Optimizing a minibinder against a FleQ domain-containing protein

The target is the flagellar regulatory FleQ domain-containing protein from Gammaproteobacteria, possibly one domain of it.

Target sequence: MDNTDGMIMVVNRSGSAAENLKELIEFMDAPNVCTATPAKWQQEIGDNRLEAVFIGPDLSDKDVRSLVDDIGKLDPNIPIVMLTEEDQE

Starting minibinder: SVVIREASLRVRVFMWDPDDPSRLVTVVATAYGTLEEDENGGEKITVYVFFDEENSEEARRVFEKAFENNPSWRRILALAALAALFQ

Predicted starting complex, target first:
């Protein structure tokens, strides 16, 4: 797996949930992963190239939509994947 | 090798249409992952992605175009499957 330049961001409200996912991804594949809240995600990019965003299940619909819109303004080609709760309707 | 874990998870993917960047399309997919371990303790993760039948033909087209424009989609969907396997 080539992890030279891209950063993967995990956006959650809960720091512990985001940190658990980050640690798992780093252990399995050792990619460049950063966690952030909806309020600070853009600041956390720093000097990195944002490769993709995972959205955790604890964001409100409003926060999800705002985040998706703002990421699209940055680069509409950035993949955005929302993880949902395992609530099987 | 031996499959030691497998899981699936429905995910919602947000895609901007590469032919019309003002158009946001939501795609529903199932990420299926397997974790295999060989005799030497090496690990291999395989990911399959299935579009749900409820997705429109437009959503499928947008995904195919996004895939052509950004080949890292396979890596990102593999990480989604990891989340499903180890949550």
């Amino acid at each position: 797996m080539d992890n030279t330049d891209g950063m993967i961001m995990v956006v959650n409200r809960s720091g512990s949930a985001a940190e658990n996912l980050k640690e798992l991804i780093e252990f399995m594949d050792a990619p460049n992963v950063c966690t952030a809240t909806p309020a600070k995600w853009q600041q956390e990019i720093g000097d990195n190239r944002l490769e993709a965003v995972f959205i955790g299940p604890d964001l409100s619909d409003k926060d999800v939509r705002s985040l998706v819109d703002d990421i699209g303004k940055l680069d509409p080609n950035i993949p955005i994947v929302m993880l949902t709760e395992e609530d099987q309707e | 090798s031996v499959v030691i874990r497998e899981a699936s998870l429905r995910v919602r993917v947000f895609m901007w249409d590469p032919d019309d960047p003002s158009r946001l399309v939501t795609v529903v997919a199932t990420a299926y992952g397997t974790l295999e371990e060989d005799e030497n303790g090496g690990e291999k993760i395989t990911v399959y992605v299935f579009f749900d039948e409820e997705n429109s033909e437009e959503a499928r087209r947008v995904f195919e175009k996004a895939f052509e424009n950004n080949p890292s989609w396979r890596r990102i969907l593999a990480l989604a499957a990891l989340a499903a396997l180890f949550q």

All structures here are computer models, and whether a mutation helps, harms or leaves binding unchanged is likewise a computed judgment, not a measurement.

The first variant carries L77G, made in the starting design, which serves as the parent sequence. Leu77 sits in the binder's second helix and makes only slight contact with the target's Val81. The mutation is predicted to reduce affinity, so Leu77 stays. Gly77 has no lasting contact with the target, and the binder's Arg12 also loses its packing against target Met82. The likely cost is the hydrophobic bulk that glycine lacks.

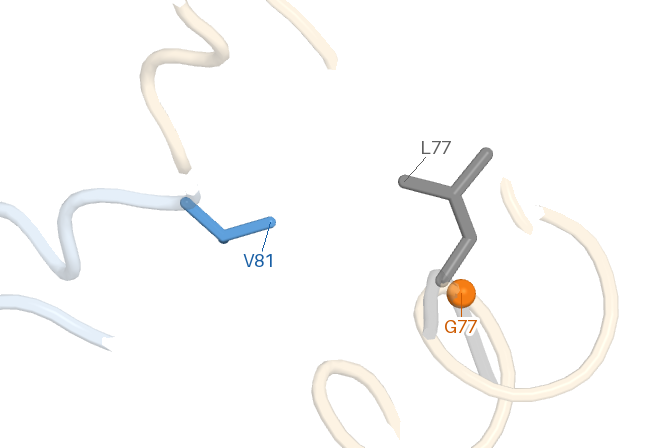
Close-up of L77G, with the old side chain in gray, the new one in orange and the target's Val81 in blue. Dashes in these pictures mark polar contacts in a single prediction; the text follows the consensus of the predictions, so the two can differ.

Next comes R12D. Arg12 lies in the binder's first strand, where it pairs backbone to backbone with target Met82 and rests its side chain on that residue. This variant comes out level with the parent sequence in the prediction, and Arg12 is kept. Asp12 retains both contacts. Strand pairing runs through the backbone, which probably explains why even a reversal of charge matters little.

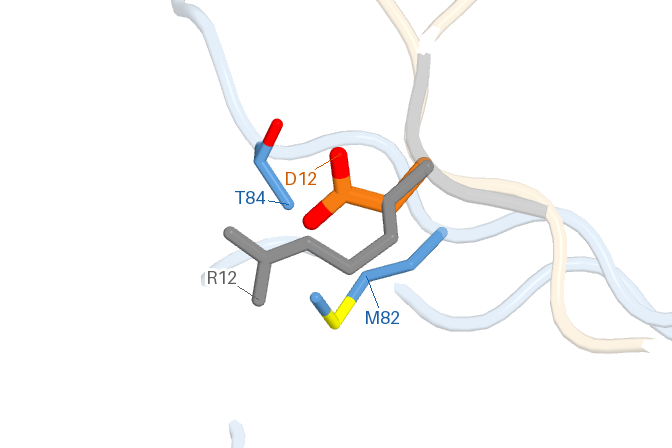
Close-up of R12D beside the target's Met82 and Thr84.

V13L changes a neighbor in the same strand. Val13 only grazes target Ile80 and Val81. The mutation is expected to enhance affinity, and Leu13 joins the parent sequence. Leu13 packs properly against Val81, and nearby Leu9 and Ser72 of the binder gain contacts with target Leu83 and Glu51. The larger hydrophobic side chain probably covers more of the target's nonpolar surface.

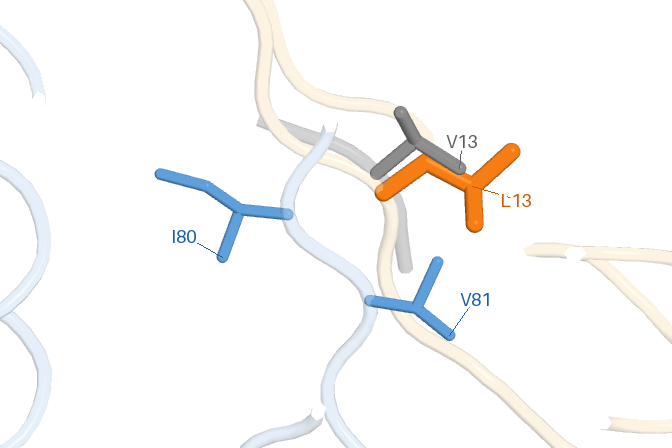
Close-up of V13L beside the target's Ile80 and Val81.

The next variant combines L13Q, F14L and L82M. In the parent sequence, Leu13 packs on Val81; Phe14 pairs with Ile80 through its backbone and packs on Val64, Val68 and Ile80; and Leu82, in the second helix, packs on Met28. The prediction is a large loss, and none of the three is kept. The model no longer places the binder reliably, so the new contacts cannot be read. Putting a polar side chain at 13 and removing an aromatic ring at 14 may both weaken the hydrophobic contact, but the mutations are not separated.

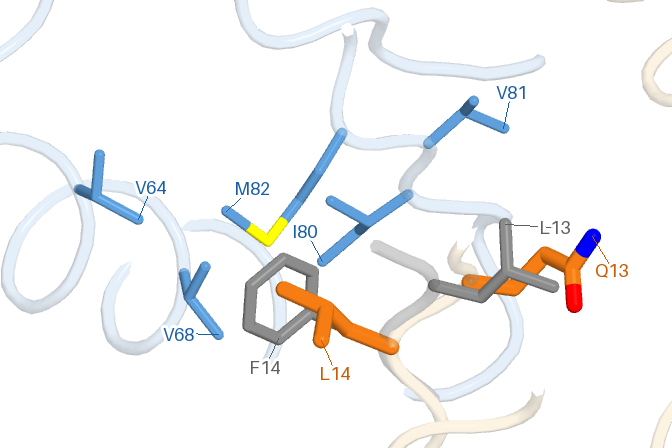
Close-up of L13Q and F14L beside the target's Val64, Val68, Ile80, Val81 and Met82.

R12E, L13E and F86W are then made together. Arg12 pairs with and packs on Met82, Leu13 packs on Val81, and Phe86, near the end of the second helix, lightly touches target Leu24. This variant comes out behind in the prediction, and the parent sequence stands. Glu12 keeps its predecessor's contacts and Trp86 packs on Leu24, but Glu13 only skims Ile80 and Val81. A charged group facing nonpolar residues is a plausible cause, though the combination leaves this unproven.

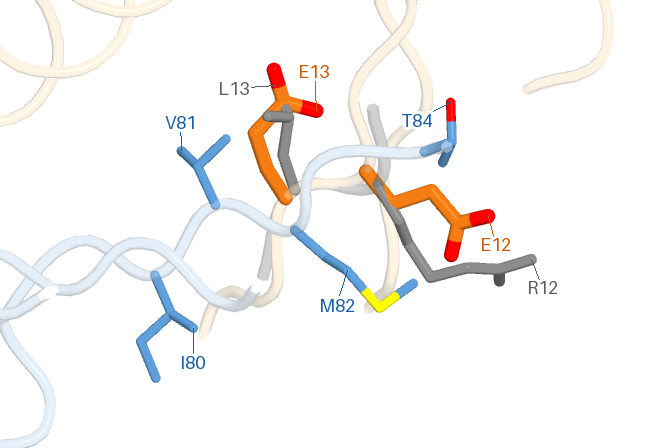
Close-up of R12E and L13E beside the target's Ile80, Val81, Met82 and Thr84.

S72R and A83I both fall in the second helix. Ser72 hydrogen-bonds to target Glu51 and packs on Glu51 and Pro79, while Ala83 lightly touches Leu21 and Leu24. The pair is computed to be favorable, and both mutations are carried forward. Arg72 forms salt bridges with Glu51 and Asp75, hydrogen-bonds to the backbone of Leu50 and Glu51, and packs on Glu51, Ile78 and Pro79, despite lying near the like-charged Arg49. Ile83 packs on Leu21, Leu24, Ile25 and Phe54. Added charge pairing and added hydrophobic contact could each contribute; their shares are unknown.

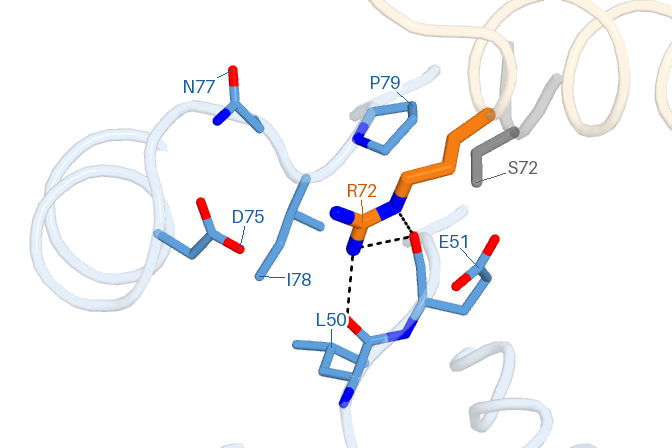
Close-up of S72R beside the target's Leu50, Glu51, Asp75, Asn77, Ile78 and Pro79.

L13Y and R72N revisit two of these positions. Leu13 packs on Val81, and Arg72 holds the salt bridges and backbone hydrogen bonds just described. A large predicted loss follows, and both mutations are dropped. Tyr13 still packs on Val81, but Asn72 is left with only a hydrogen bond to Glu51 and packing against it. The loss of positive charge beside two acidic residues is the likelier reason, although Tyr13 may also play a part.

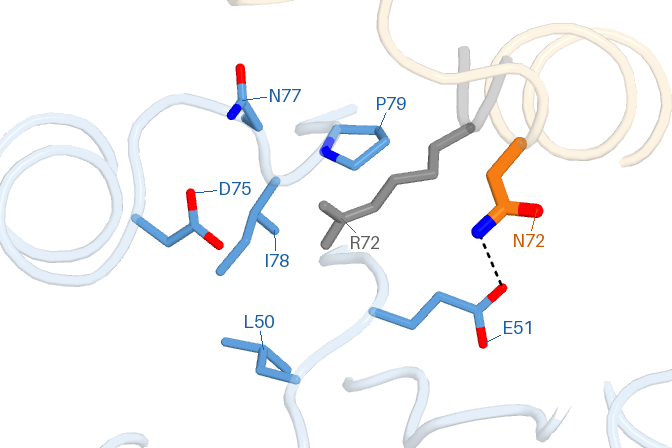
Close-up of R72N beside the target's Leu50, Glu51, Asp75, Asn77, Ile78 and Pro79.

V3T is paired with W16Y, both in the first strand. Val3 has no lasting target contact; Trp16 packs on Asp69, Gly72 and Pro76. Predicted affinity is essentially unchanged, and neither mutation is adopted. Thr3 also stays clear of the target. Tyr16 gives up the contact with Asp69 but hydrogen-bonds to the backbone of Val68 and still packs on Gly72 and Pro76, so the polar contact may offset the smaller ring.

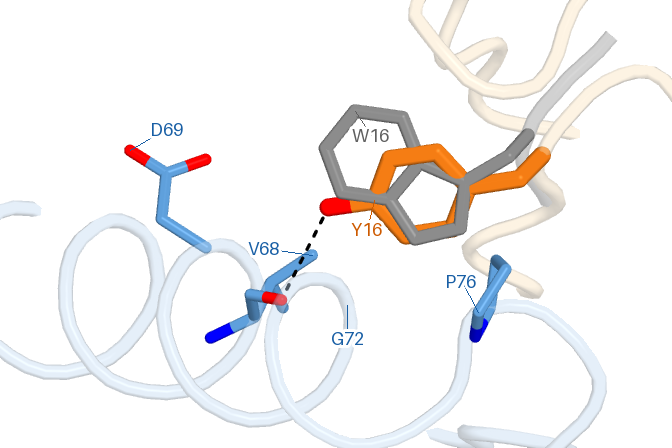
Close-up of W16Y beside the target's Val68, Asp69, Gly72 and Pro76.

In the variant with A7V and Q87F, Ala7 begins without a lasting target contact, and Gln87, at the binder's tail, makes slight contact with target Leu24 and Gln88. The pair is computed to be strongly unfavorable and is discarded. Neither Val7 nor Phe87 holds on to the target, and the binder's Arg75 loses a salt bridge with Asp29. These contacts alone do not explain so large a drop.

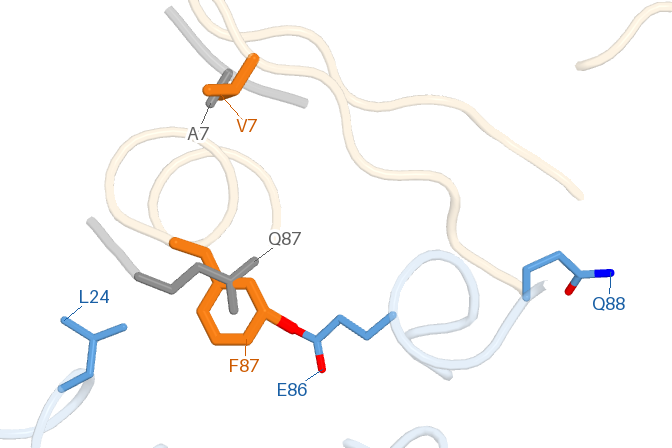
Close-up of A7V and Q87F, with the target's Leu24, Glu86 and Gln88 drawn.

V11Y, R12S and Q87K come together. Val11 packs on Val81, Arg12 pairs with and packs on Met82, and Gln87 lightly touches Leu24 and Gln88. The variant is expected to reduce affinity, so the parent sequence is retained. Tyr11 reaches both Val81 and Leu83, Ser12 keeps the Met82 contacts, and Lys87 still brushes Leu24. Elsewhere, the binder's Ile76 loses its packing on Val81; the bulkier Tyr11 may crowd this region, but the combination hides the cause.

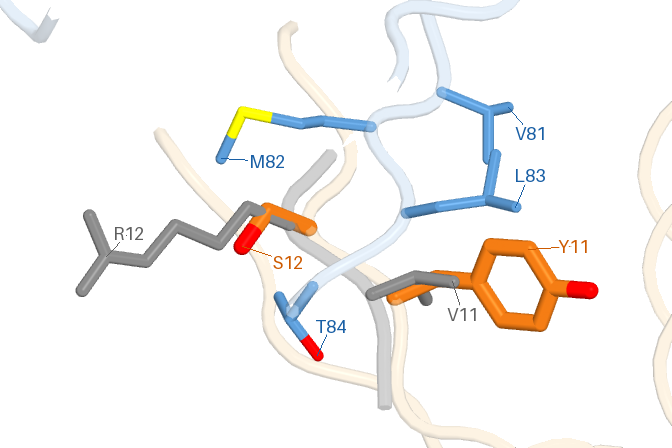
Close-up of V11Y and R12S beside the target's Val81, Met82, Leu83 and Thr84.

F14V, I76P and A84K form another triple. Phe14 pairs with Ile80 and packs on Val64, Val68, Ile80 and Met82; Ile76, in the second helix, packs on Ala52, Phe54, Pro79 and Val81; Ala84 has no lasting contact. The prediction shows a loss, and all three are set aside. Val14 keeps the pairing but no longer reaches Val64 or Val68, Pro76 loses Val81, and Lys84 only grazes Asp87. Less hydrophobic contact at 14 and 76 is a reasonable explanation, with the shares unresolved.

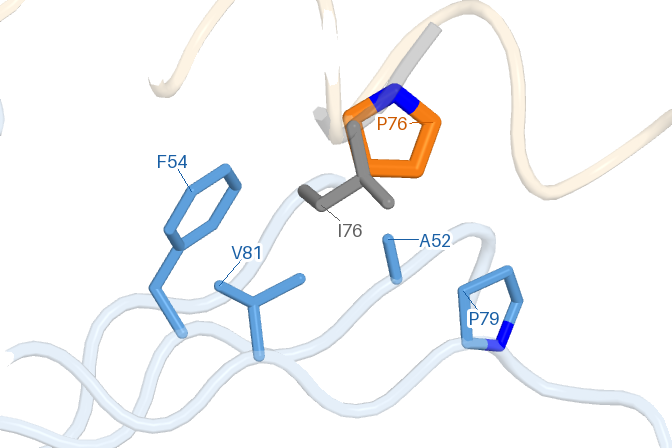
Close-up of I76P beside the target's Ala52, Phe54, Pro79 and Val81.

R12L is tested with L82W. Arg12 has its usual contacts with Met82, and Leu82 packs on Met28. The outcome is neutral, and the parent sequence does not change. Leu12 preserves the Met82 contacts, while Trp82 packs on Phe27 and Met28 and hydrogen-bonds to the backbone of Leu24. Why these extra contacts bring no predicted gain is not clear from the model.

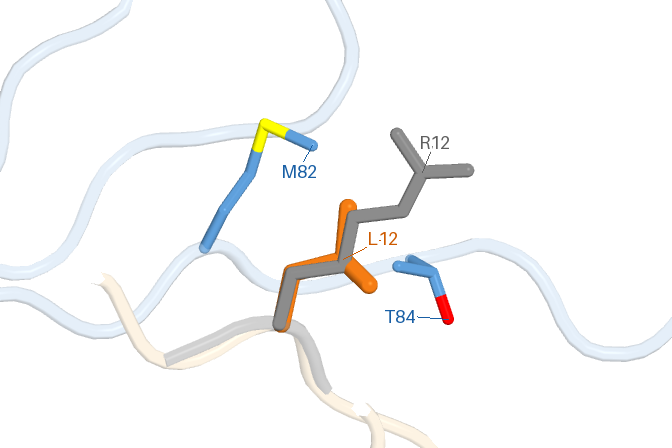
Close-up of R12L beside the target's Met82 and Thr84.

R12L alone isolates the first half of that pair, again replacing an arginine that pairs with and packs on Met82. It too is predicted to leave affinity about the same, and Arg12 remains. Leu12 makes the same contacts, in keeping with a position where the backbone does most of the work.

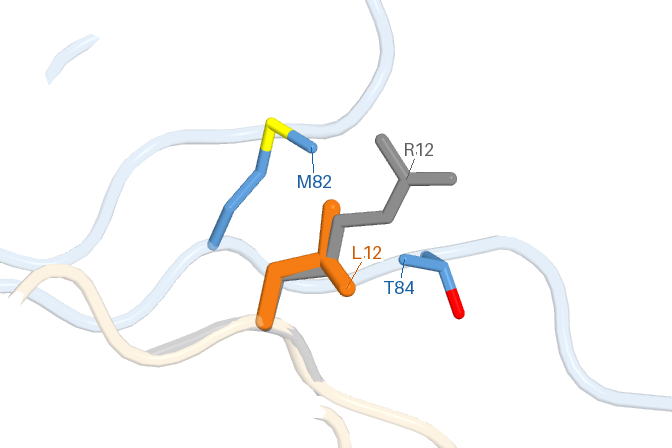
Close-up of the single mutation R12L, with the target's Met82 and Thr84 drawn.

W16R, T26I and L82G are introduced together. Trp16 packs on Asp69, Gly72 and Pro76; Thr26, in the second strand, has no lasting target contact; Leu82 packs on Met28. This variant comes out ahead in the prediction, and all three mutations enter the parent sequence. Arg16 hydrogen-bonds to the backbone of Val68 and packs on Pro76, Ile26 remains off the target, and Gly82 merely skims Met28. The binder's Leu79 now packs on Ile8 and Met28. A positive charge near Asp69 may help, but no variant isolates it.

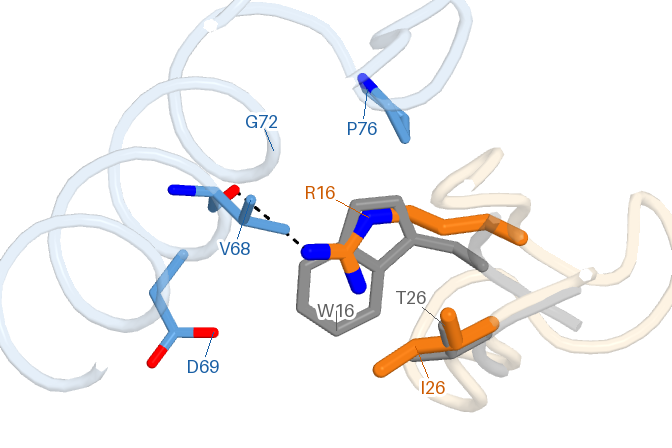
Close-up of W16R and T26I, with the target's Val68, Asp69, Gly72 and Pro76 drawn.

R16E and N70V alter two residues at the same edge. Arg16 has the Val68 and Pro76 contacts above, and Asn70, in a loop, hydrogen-bonds to the backbone of Asn77. Together they produce a large predicted loss, and both are rejected. Glu16 makes only slight contact with Pro76 and Asn77, and Val70 has no lasting contact. Negative charge near Asp69 and a missing polar group at 70 are both plausible causes.

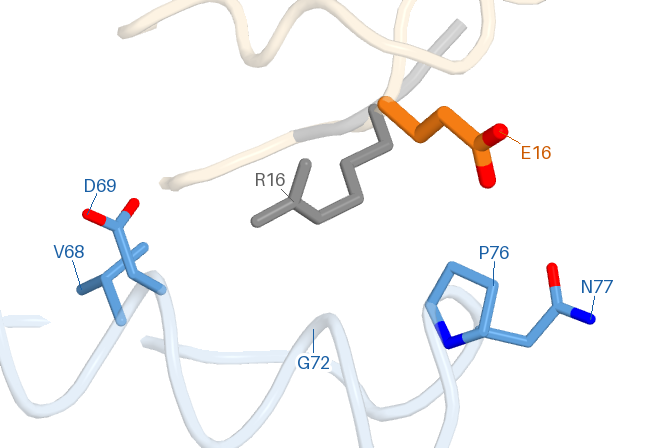
Close-up of R16E beside the target's Val68, Asp69, Gly72, Pro76 and Asn77.

V11Y returns, now with R16M and F86V. Val11 packs on Val81, Arg16 bonds to Val68 and packs on Pro76, and Phe86 packs on Phe27 and Met28. Affinity is expected to fall sharply, and the parent sequence is left as it is. Tyr11 touches Val81 and Leu83, Met16 keeps Pro76 but loses the hydrogen bond, and Val86 shifts to Leu24. Lost polarity at 16 and lost aromatic bulk at 86 may both count.

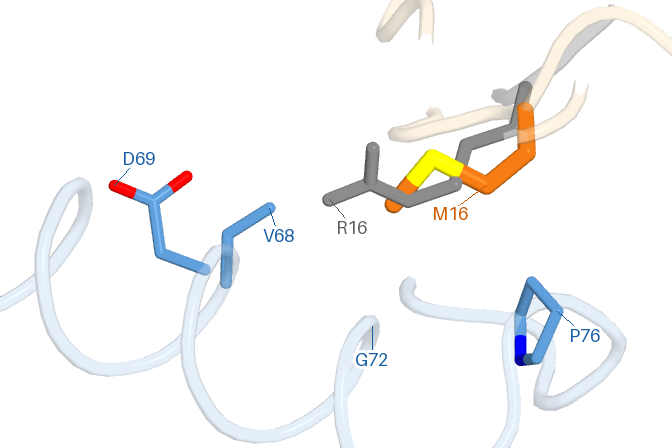
Close-up of R16M beside the target's Val68, Asp69, Gly72 and Pro76.

L9S changes a first-strand residue that lightly touches Leu83 and Thr84. It is predicted to be neutral, and Leu9 is kept. Ser9 still grazes Leu83; so slight a contact probably has little to lose.

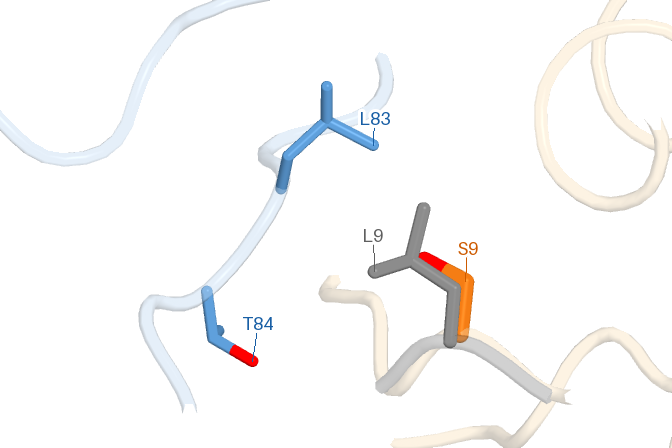
Close-up of L9S beside the target's Leu83 and Thr84.

The best design overall is therefore the parent sequence that carries V13L, S72R, A83I, W16R, T26I and L82G. It shows a large predicted gain over the starting design.

Final minibinder: SVVIREASLRVRLFMRDPDDPSRLVIVVATAYGTLEEDENGGEKITVYVFFDEENSEEARRVFEKAFENNPRWRRILALAAGIALFQ

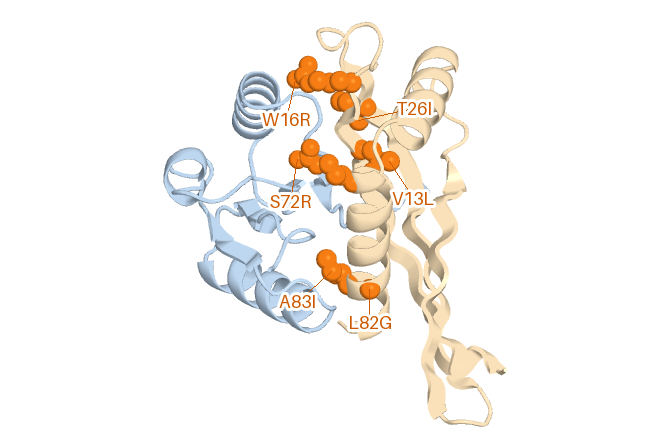
The whole final complex, with the target in pale blue, the binder in pale orange and the side chains that differ from the start as orange spheres.

For this target, the predictions favor a binder strand that pairs with the edge formed by Ile80, Met82 and Thr84, here through binder residues 14, 12 and 10. Position 12 tolerates Asp or Leu because the pairing survives. Position 13 favors Leu over Val against Val81; Gln, Glu and Tyr appear only in losing combinations. Phe14 suits the nonpolar patch of Val64, Val68 and Ile80, and both smaller replacements accompany losses.

On the second helix, Ile76, Leu79 and Ile83 supply hydrophobic side chains to a surface that includes Ile25 and Phe54. Proline at 76 and glycine at 77 are best avoided, the first with some doubt because it was not tested alone. Position 72 favors a long, positively charged side chain facing Glu51 and Asp75. At 16, a side chain that can hydrogen-bond to the backbone of Val68 seems useful, and Arg is the favored choice; Glu and Met both accompany large losses. Asn70 is worth keeping for its bond to Asn77, and Phe86 for its packing on Phe27 and Met28, though neither has been tested alone. Tyr11 is a doubtful choice: it gains contact with Leu83, yet both variants that carry it fall behind.